Mutating a nanobody against a bacterial protein

The target is a bacterial large polyvalent protein-associated domain-containing protein, or possibly one domain of it. The site spans several helices and two loop segments, one near the N-terminus.

Target sequence: MDEDIFGKKDNSFNYQMLSRLKQDCNYFLGNGNRSERSLWAGSVDGQIAEMKSLWEQFSEDEKPEWLTYEEILDYEKKMKQDELKEEDK

Starting nanobody, 125 residues: QVQLQESGGGLVQPGGSLRLSCAASGLGSTVVAVGWFRQAPGKEREFVAMISLVTDRTDYADSVKGRFTISRDNGKNTVYLQMDSLKPEDTAVYYCAARDFNSFGVYNADAYTSWGQGTQVTVSS

In silico complex, binder last:
């Protein structure tokens, strides 16, 4: 019978997906040597956009304890390699 | 196993429009994105557009931004590619593809685990 592959993912799936997105960021910043091809989205901008969107989909009482929005913003800063202002010289 | 079937291809004049459909059936909720790729004769398959099934985020190749729009209809398990302002260089076989949770890279064809058979789009000058 037809599967609804476009149907709503449940919270369990979404936690796993968000965890995978986070793990990709950690790998990128560490042993992945900043290679975008190790990221689910294939780019830093896409990775961060997907994490923000997915995080925001959780209701307030269902946000994961292991990832705050501030931490997503910190990933964004570290991963973009935009030169920090003190490094612009 | 996810099965994908494209439709809506055909012959169209430059400046015209086509709407491609990608109907999905089969197994599993592990599909997290659907993409469109195209391949002209003698060229490598290239990325056209994608939609995240988790967040509805979309992305496009630079060559089609502003002309093509990807969307989906959850009630029909169908992803669409609206192609406007078509050019002769858009002539290609268009493939839809589905991406599993465990793949890397959204723009790389290797990240997509299931593929349709393709539908021909010909823009005659």
């Amino acid at each position: 019978m037809d599967e609804d592959i476009f149907g709503k993912k449940d919270n369990s799936f979404n936690y796993q997906m968000l965890s995978r997105l986070k793990q990709d960021c950690n790998y990128f910043l560490g042993n992945g040597n900043r290679s975008e091809r190790s990221l689910w989205a294939g780019s830093v901008d896409g990775q961060i956009a997907e994490m923000k969107s997915l995080w925001e989909q959780f209701s307030e009482d269902e946000k994961p304890e292991w990832l705050t929005y501030e931490e997503i913003l910190d990933y964004e800063k570290k991963m973009k390699q935009d030169e920090l202002k003190e490094e612009d010289k | 196993q996810v099965q994908l079937q494209e439709s809506g291809g055909g012959l169209v004049q430059p400046g015209g429009s086509l709407r491609l459909s990608c109907a999905a059936s089969g197994l599993g909720s592990t599909v997290v994105a659907v993409g469109w790729f195209r391949q002209a004769p003698g060229k490598e398959r290239e990325f056209v557009a994608m939609i995240s099934l988790v967040t509805d985020r979309t992305d496009y190749a630079d060559s089609v931004k502003g002309r093509f729009t990807i969307s989906r209809d959850n009630g029909k398990n169908t992803v669409y590619l609206q192609m406007d302002s078509l050019k002769p260089e858009d002539t290609a076989v268009y493939y839809c593809a589905a991406r599993d949770f465990n793949s890397f890279g959204v723009y790389n064809a290797d990240a997509y685990t299931s593929w349709g058979q393709g539908t021909q789009v010909t823009v005659s000058s």

Nothing here was tested at the bench: all structures and all changes in binding come from computation. Numbering runs sequentially along each chain rather than by an antibody scheme. Every mutation is in the binder, and each mutant is compared with the parent sequence, meaning the best design so far.

1. What happens with methionine in place of Leu53 and isoleucine in place of Thr55, both in CDR2? Predicted binding is reduced. Met53 lies against the target's Phe6, as leucine did. Ile55 keeps threonine's packing on the target's Glu50, Ser53 and Leu54, but has no hydroxyl to hydrogen bond with Glu50. That loss is a plausible cause, though the two mutations are not separated.

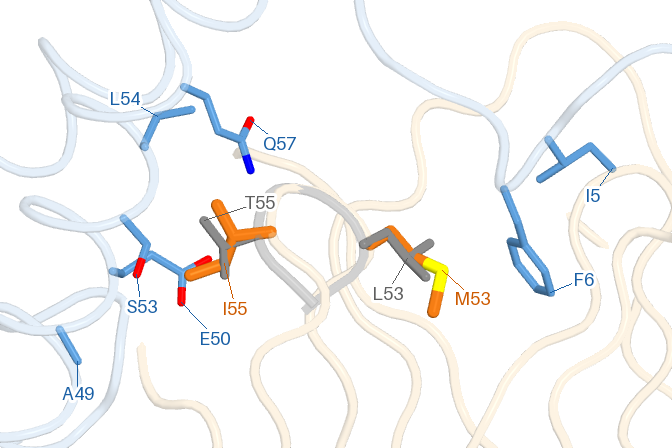
Positions 53 and 55 change to methionine and isoleucine near target Phe6 and Glu50, with old side chains gray, new ones orange and target residues blue. Here and below, any dashes link polar atoms that lie close in one sampled model; some don't hold up in repeat predictions, and the text doesn't count them.

2. What does aspartate in place of Asn102, in CDR3, do? It improves predicted binding, and this mutant becomes the parent sequence. Neither side chain holds a steady contact with the target, so the contacts do not explain the gain. A negative charge in the neighborhood of the target's Arg20 may help, but no salt bridge appears.

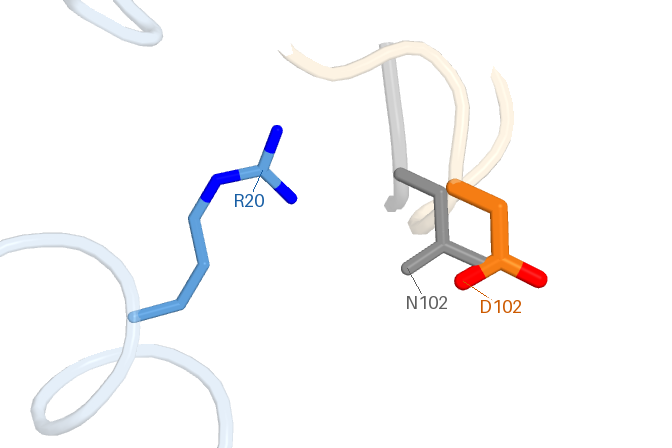
Aspartate in place of Asn102, shown with target Arg20.

3. How does the binder fare with tyrosine in place of Val34, isoleucine in place of Thr55 and tyrosine in place of Phe101? Predicted binding is greatly reduced, and no reliable docked arrangement emerges. In the parent sequence, Val34 of CDR1 touches the target's Phe6, Thr55 bonds to its Glu50, and Phe101 of CDR3 covers its Phe13, Gln16, Met17 and Arg20. A bulky ring at 34 might crowd Phe6, but no single mutation can be blamed.

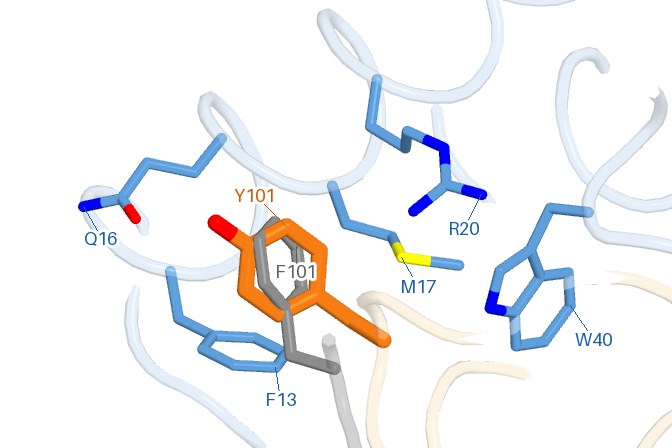
Tyrosine in place of Phe101, with target Phe13, Gln16, Met17 and Arg20.

4. What follows from asparagine in place of Gly28, leucine in place of Val54 and tyrosine in place of Phe101? The result is reduced predicted binding. Position 28 stays marginal. Leu54 of CDR2 keeps valine's contacts with the target's Met17 and Leu54 and also reaches Lys9 and Phe13. Tyr101 retains its backbone hydrogen bond to the target's Arg20 but stops packing against it. Wider contact at one position does not guarantee a better design.

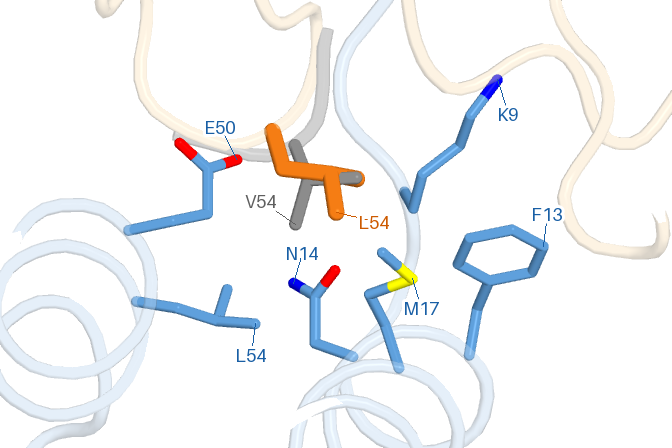
Leucine in place of Val54, among target Lys9, Phe13, Met17 and Leu54.

5. Does histidine in place of Gly28 make a difference? Predicted binding is essentially unchanged, so the parent sequence stays. Glycine only grazes the target's Ile5, and histidine only grazes its Glu3. This CDR1 position seems to sit at the rim, where a larger side chain has room but little to hold.

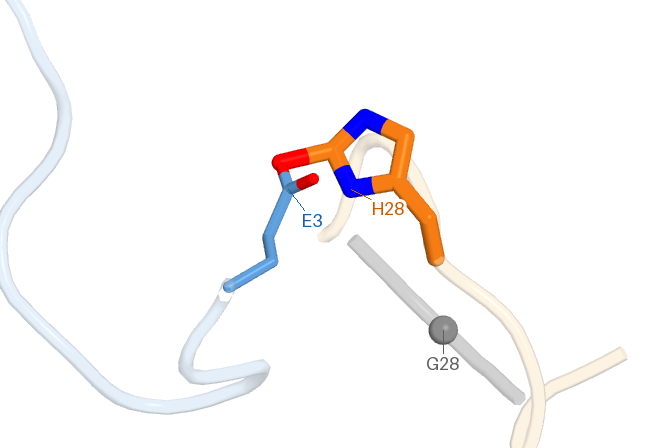
Histidine in place of Gly28, beside target Glu3.

6. What about tryptophan in place of Thr55 together with asparagine in place of Gly105? Predicted binding falls sharply, and the complex can no longer be modelled with confidence. Tryptophan may be too large for threonine's spot against the target's Glu50, Ser53 and Leu54. Gly105 has no steady target contact in this parent sequence, but its flexibility could matter to the shape of CDR3, so either mutation may be responsible.

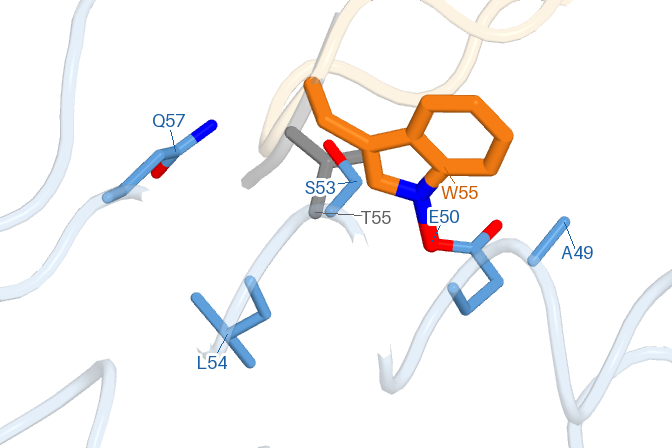
Tryptophan in place of Thr55, with target Glu50, Ser53 and Leu54.

7. What is the effect of threonine in place of Val32 and arginine in place of Phe104? Predicted binding is improved, and both are carried forward. Val32 of CDR1 touched only the target's Phe13, whereas threonine also packs against Met17 and Trp40 and hydrogen bonds to Trp40. In CDR3, Phe104 rested on the target's Arg20. Arginine brings a like charge close to it, but forms a salt bridge with the target's Asp24 and touches Ser38. The binder's Gly105 also gains a backbone hydrogen bond with the target's Leu39. Both mutations add polar partners, and the credit cannot be divided.

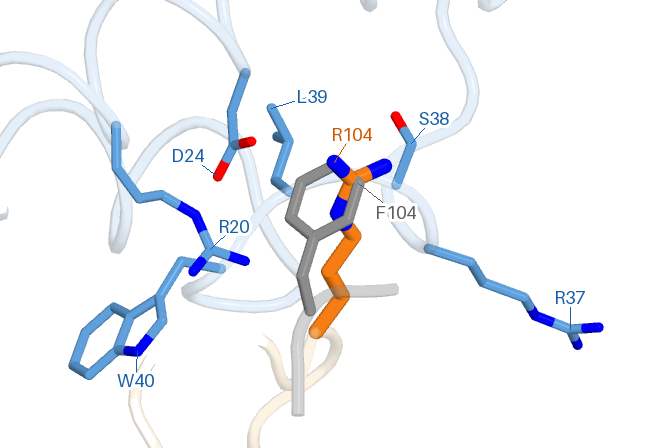
Arginine in place of Phe104, near target Arg20, Asp24 and Ser38.

8. How do tyrosine in place of Asp56 and tryptophan in place of Phe101 perform? They reduce predicted binding. Asp56 of CDR2 formed a salt bridge with the target's Lys8, while the neutral tyrosine merely brushes its Phe6. Trp101 still covers the target's Phe13 and Met17 but gives up packing on Gln16 and Arg20, suggesting that the larger ring fits less well. The binder's framework Arg72 loses its target contacts too.

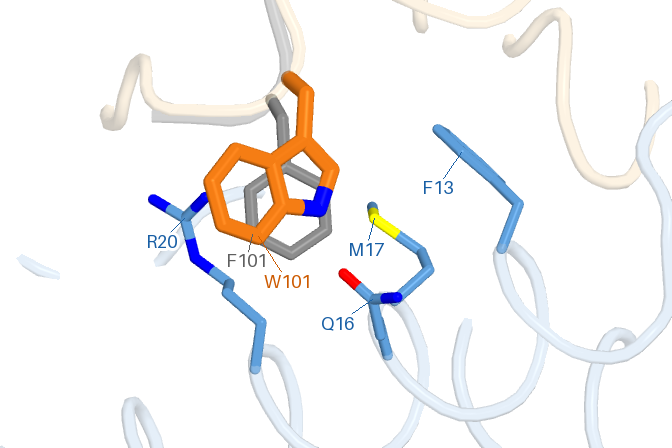
Tryptophan in place of Phe101, with target Phe13, Gln16, Met17 and Arg20.

9. What comes of isoleucine in place of Leu27, aspartate in place of Ser52 and valine in place of Leu53? Predicted binding is much reduced. Position 27 loses only a faint contact, and Val53 still meets the target's Phe6. Ser52 of CDR2, however, hydrogen bonded to the target's Glu50, and aspartate sets a negative charge beside that carboxylate, although it touches Trp40. Repulsion is the likeliest explanation. The binder's Thr32 also loses its hydrogen bond, and Val54 its packing on the target's Met17 and Leu54.

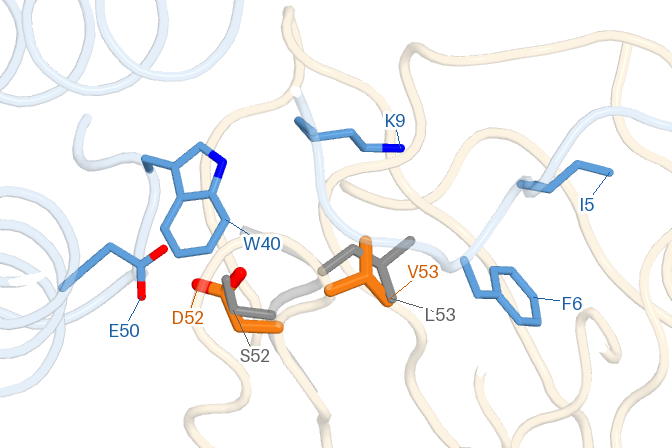
Aspartate and valine in place of Ser52 and Leu53, near target Phe6, Trp40 and Glu50.

10. And serine in place of Gly26 with glutamate in place of Arg104? Here predicted binding drops steeply. Ser26 of CDR1 packs against the target's Ile5, which glycine hardly reached. Glu104 might seem a natural partner for the target's Arg20, yet it scarcely touches it, and the salt bridge to Asp24 and the contact with Ser38 disappear. The nearby Asp24 probably makes this a poor place for an acid.

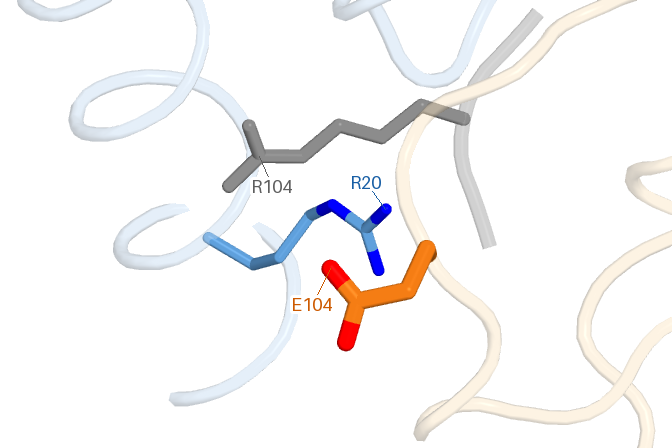
Glutamate in place of Arg104 near target Arg20, with the old binder laid onto the new pose.

11. What if the binder has proline in place of Arg99, asparagine in place of Asp102 and phenylalanine in place of Arg104? Predicted binding stays about the same, and the parent sequence is kept. Pro99 gives up arginine's packing and hydrogen bond with the target's Trp40, but also removes a positive charge near its Arg20. Position 102 remains peripheral. Phe104 trades the salt bridge and a second like-charge pairing for packing on the target's Asp24, Ser38 and Leu39. Losses and gains may cancel, and neither arginine appears indispensable.

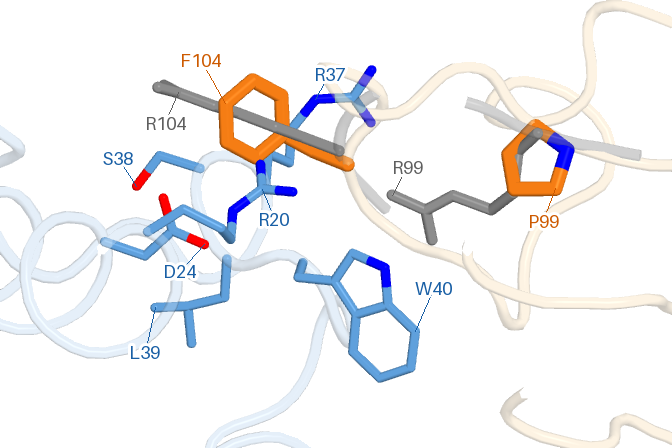
Proline and phenylalanine in place of Arg99 and Arg104, with target Arg20, Asp24, Ser38 and Trp40.

12. How does a mutant with threonine in place of Val31, alanine in place of Val106 and glutamate in place of Asp110 compare? Its predicted binding is improved, making it the new parent sequence. Thr31 of CDR1 keeps the backbone hydrogen bond to the target's Lys9 but leaves Ile5. In CDR3, Ala106 touches the target's Ala41 as valine did, and position 110 still has no steady partner. These contacts do not account for the gain. An indirect effect is possible, since the binder's Leu27 and Asn77 now pack on the target's Phe6, even as the Asp56 salt bridge is lost.

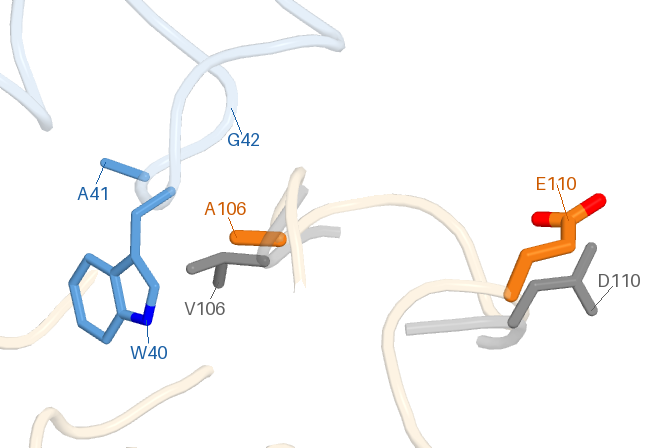
Alanine and glutamate in place of Val106 and Asp110, with target Trp40, Ala41 and Gly42.

13. What does tryptophan in place of Arg57 do in CDR2? Predicted binding is reduced. Arginine lay along the target's Gly46, Ala49 and Glu50 and formed a salt bridge with Glu50. Tryptophan keeps the first two contacts and adds Ala41, but abandons Glu50. As the only mutation, it suggests that the charge pair is worth more here than extra hydrophobic surface.

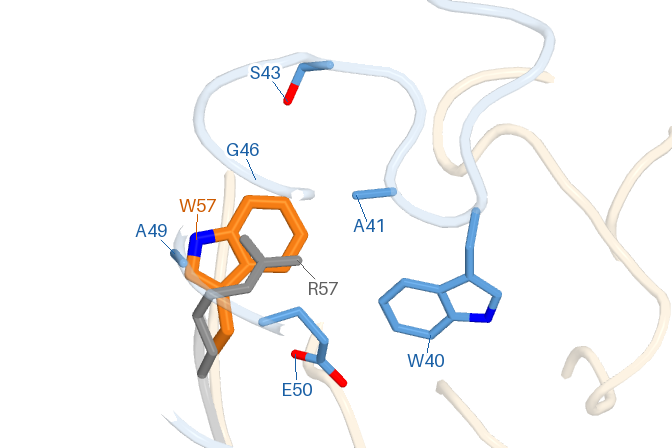
Tryptophan in place of Arg57, near target Ala41, Gly46, Ala49 and Glu50.

14. What results from glutamine in place of Thr55, tyrosine in place of Asp102 and tyrosine in place of Asn108? Together they reduce predicted binding. Gln55 preserves the packing but hydrogen bonds to the target's Ser53 and Gln57 instead of Glu50. In CDR3, Tyr102 only skims the target's Arg20, while Tyr108 gains packing on its Arg37. The new contacts may not repay the loss of the Glu50 bond or of the charge at 102.

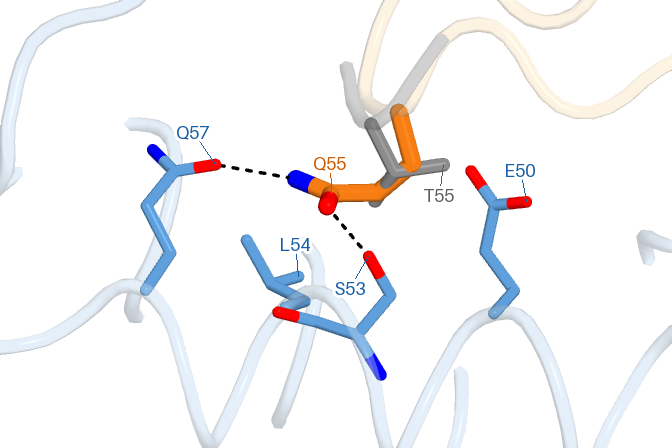
Glutamine in place of Thr55, with target Glu50, Ser53, Leu54 and Gln57.

15. How does asparagine in place of Tyr107 affect the complex? It leaves predicted binding reduced. This CDR3 tyrosine lay across the target's Gly42 and Ser43 and hydrogen bonded to Ser43. Asparagine is polar too, but makes only glancing contact with the target's Ala41 and Gly42, apparently lacking the reach and flat surface needed.

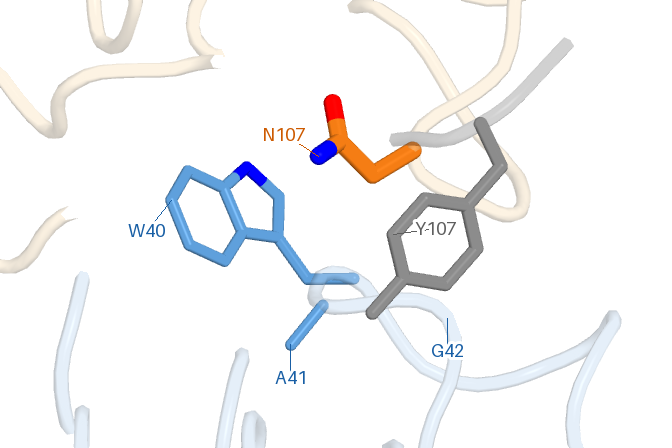
Asparagine in place of Tyr107 near target Ala41 and Gly42, with the old binder laid onto the new pose.

16. What about serine in place of Thr30, in CDR1? Predicted binding hardly moves, and the parent sequence is retained. Both residues only brush the target's Phe13, so the methyl group seems to contribute little.

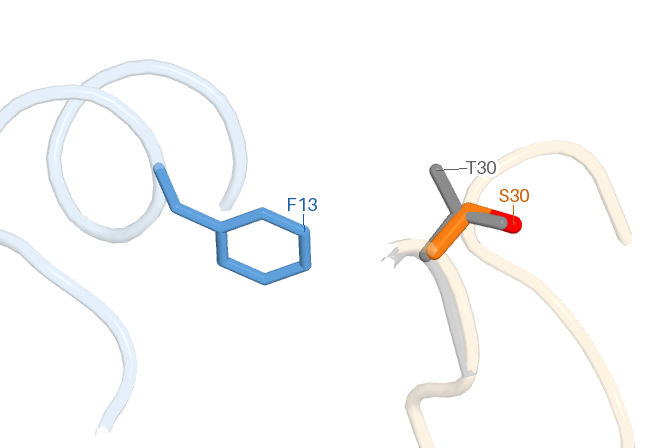
Serine in place of Thr30, beside target Phe13.

The best design is mutant 12, which carries Thr31, Thr32, Asp102, Arg104, Ala106 and Glu110. Its interface is modelled with confidence, and its predicted binding is greatly improved over the start.

Final sequence: QVQLQESGGGLVQPGGSLRLSCAASGLGSTTTAVGWFRQAPGKEREFVAMISLVTDRTDYADSVKGRFTISRDNGKNTVYLQMDSLKPEDTAVYYCAARDFDSRGAYNAEAYTSWGQGTQVTVSS

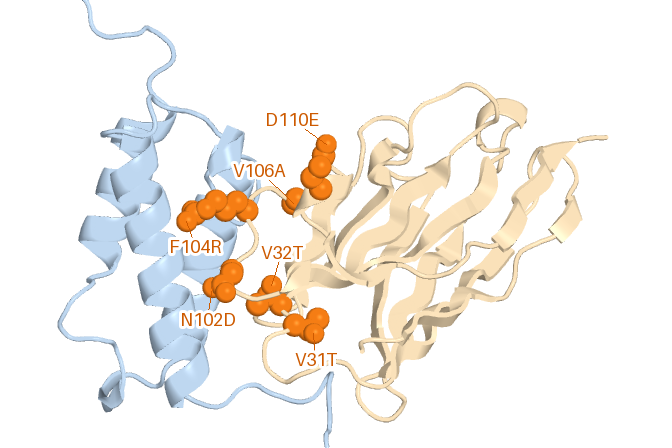
The final complex, with the target pale blue, the binder pale orange and side chains that differ from the start as orange spheres.

What does this target want from a binder? The predictions favor surrounding its Phe6 with modest hydrophobic side chains, here the binder's Ala24, Leu27, Val34, Leu53 and Val79. At the target's Glu50 they favor small hydroxyl donors at binder positions 52 and 55 and arginine at 57. The target's helical face around Phe13 and Met17 is served by the binder's Phe101 and Thr32, the latter also bonding to Trp40. The target loop beyond Trp40 suits a small residue at binder position 106 and tyrosine at 107. Aspartate is favored at 102, for unclear reasons, and arginine at 104 pairs with the target's Asp24, although phenylalanine can serve there in some combinations.

The predictions disfavor removing the binder's Arg57 or Tyr107, each tested alone. On the weaker evidence of combined mutations, they also argue against acids at 52 or 104, replacing Thr55, and larger rings at 34 or 101. Binder positions 28 and 30 tolerate the single changes tried, with no predicted gain.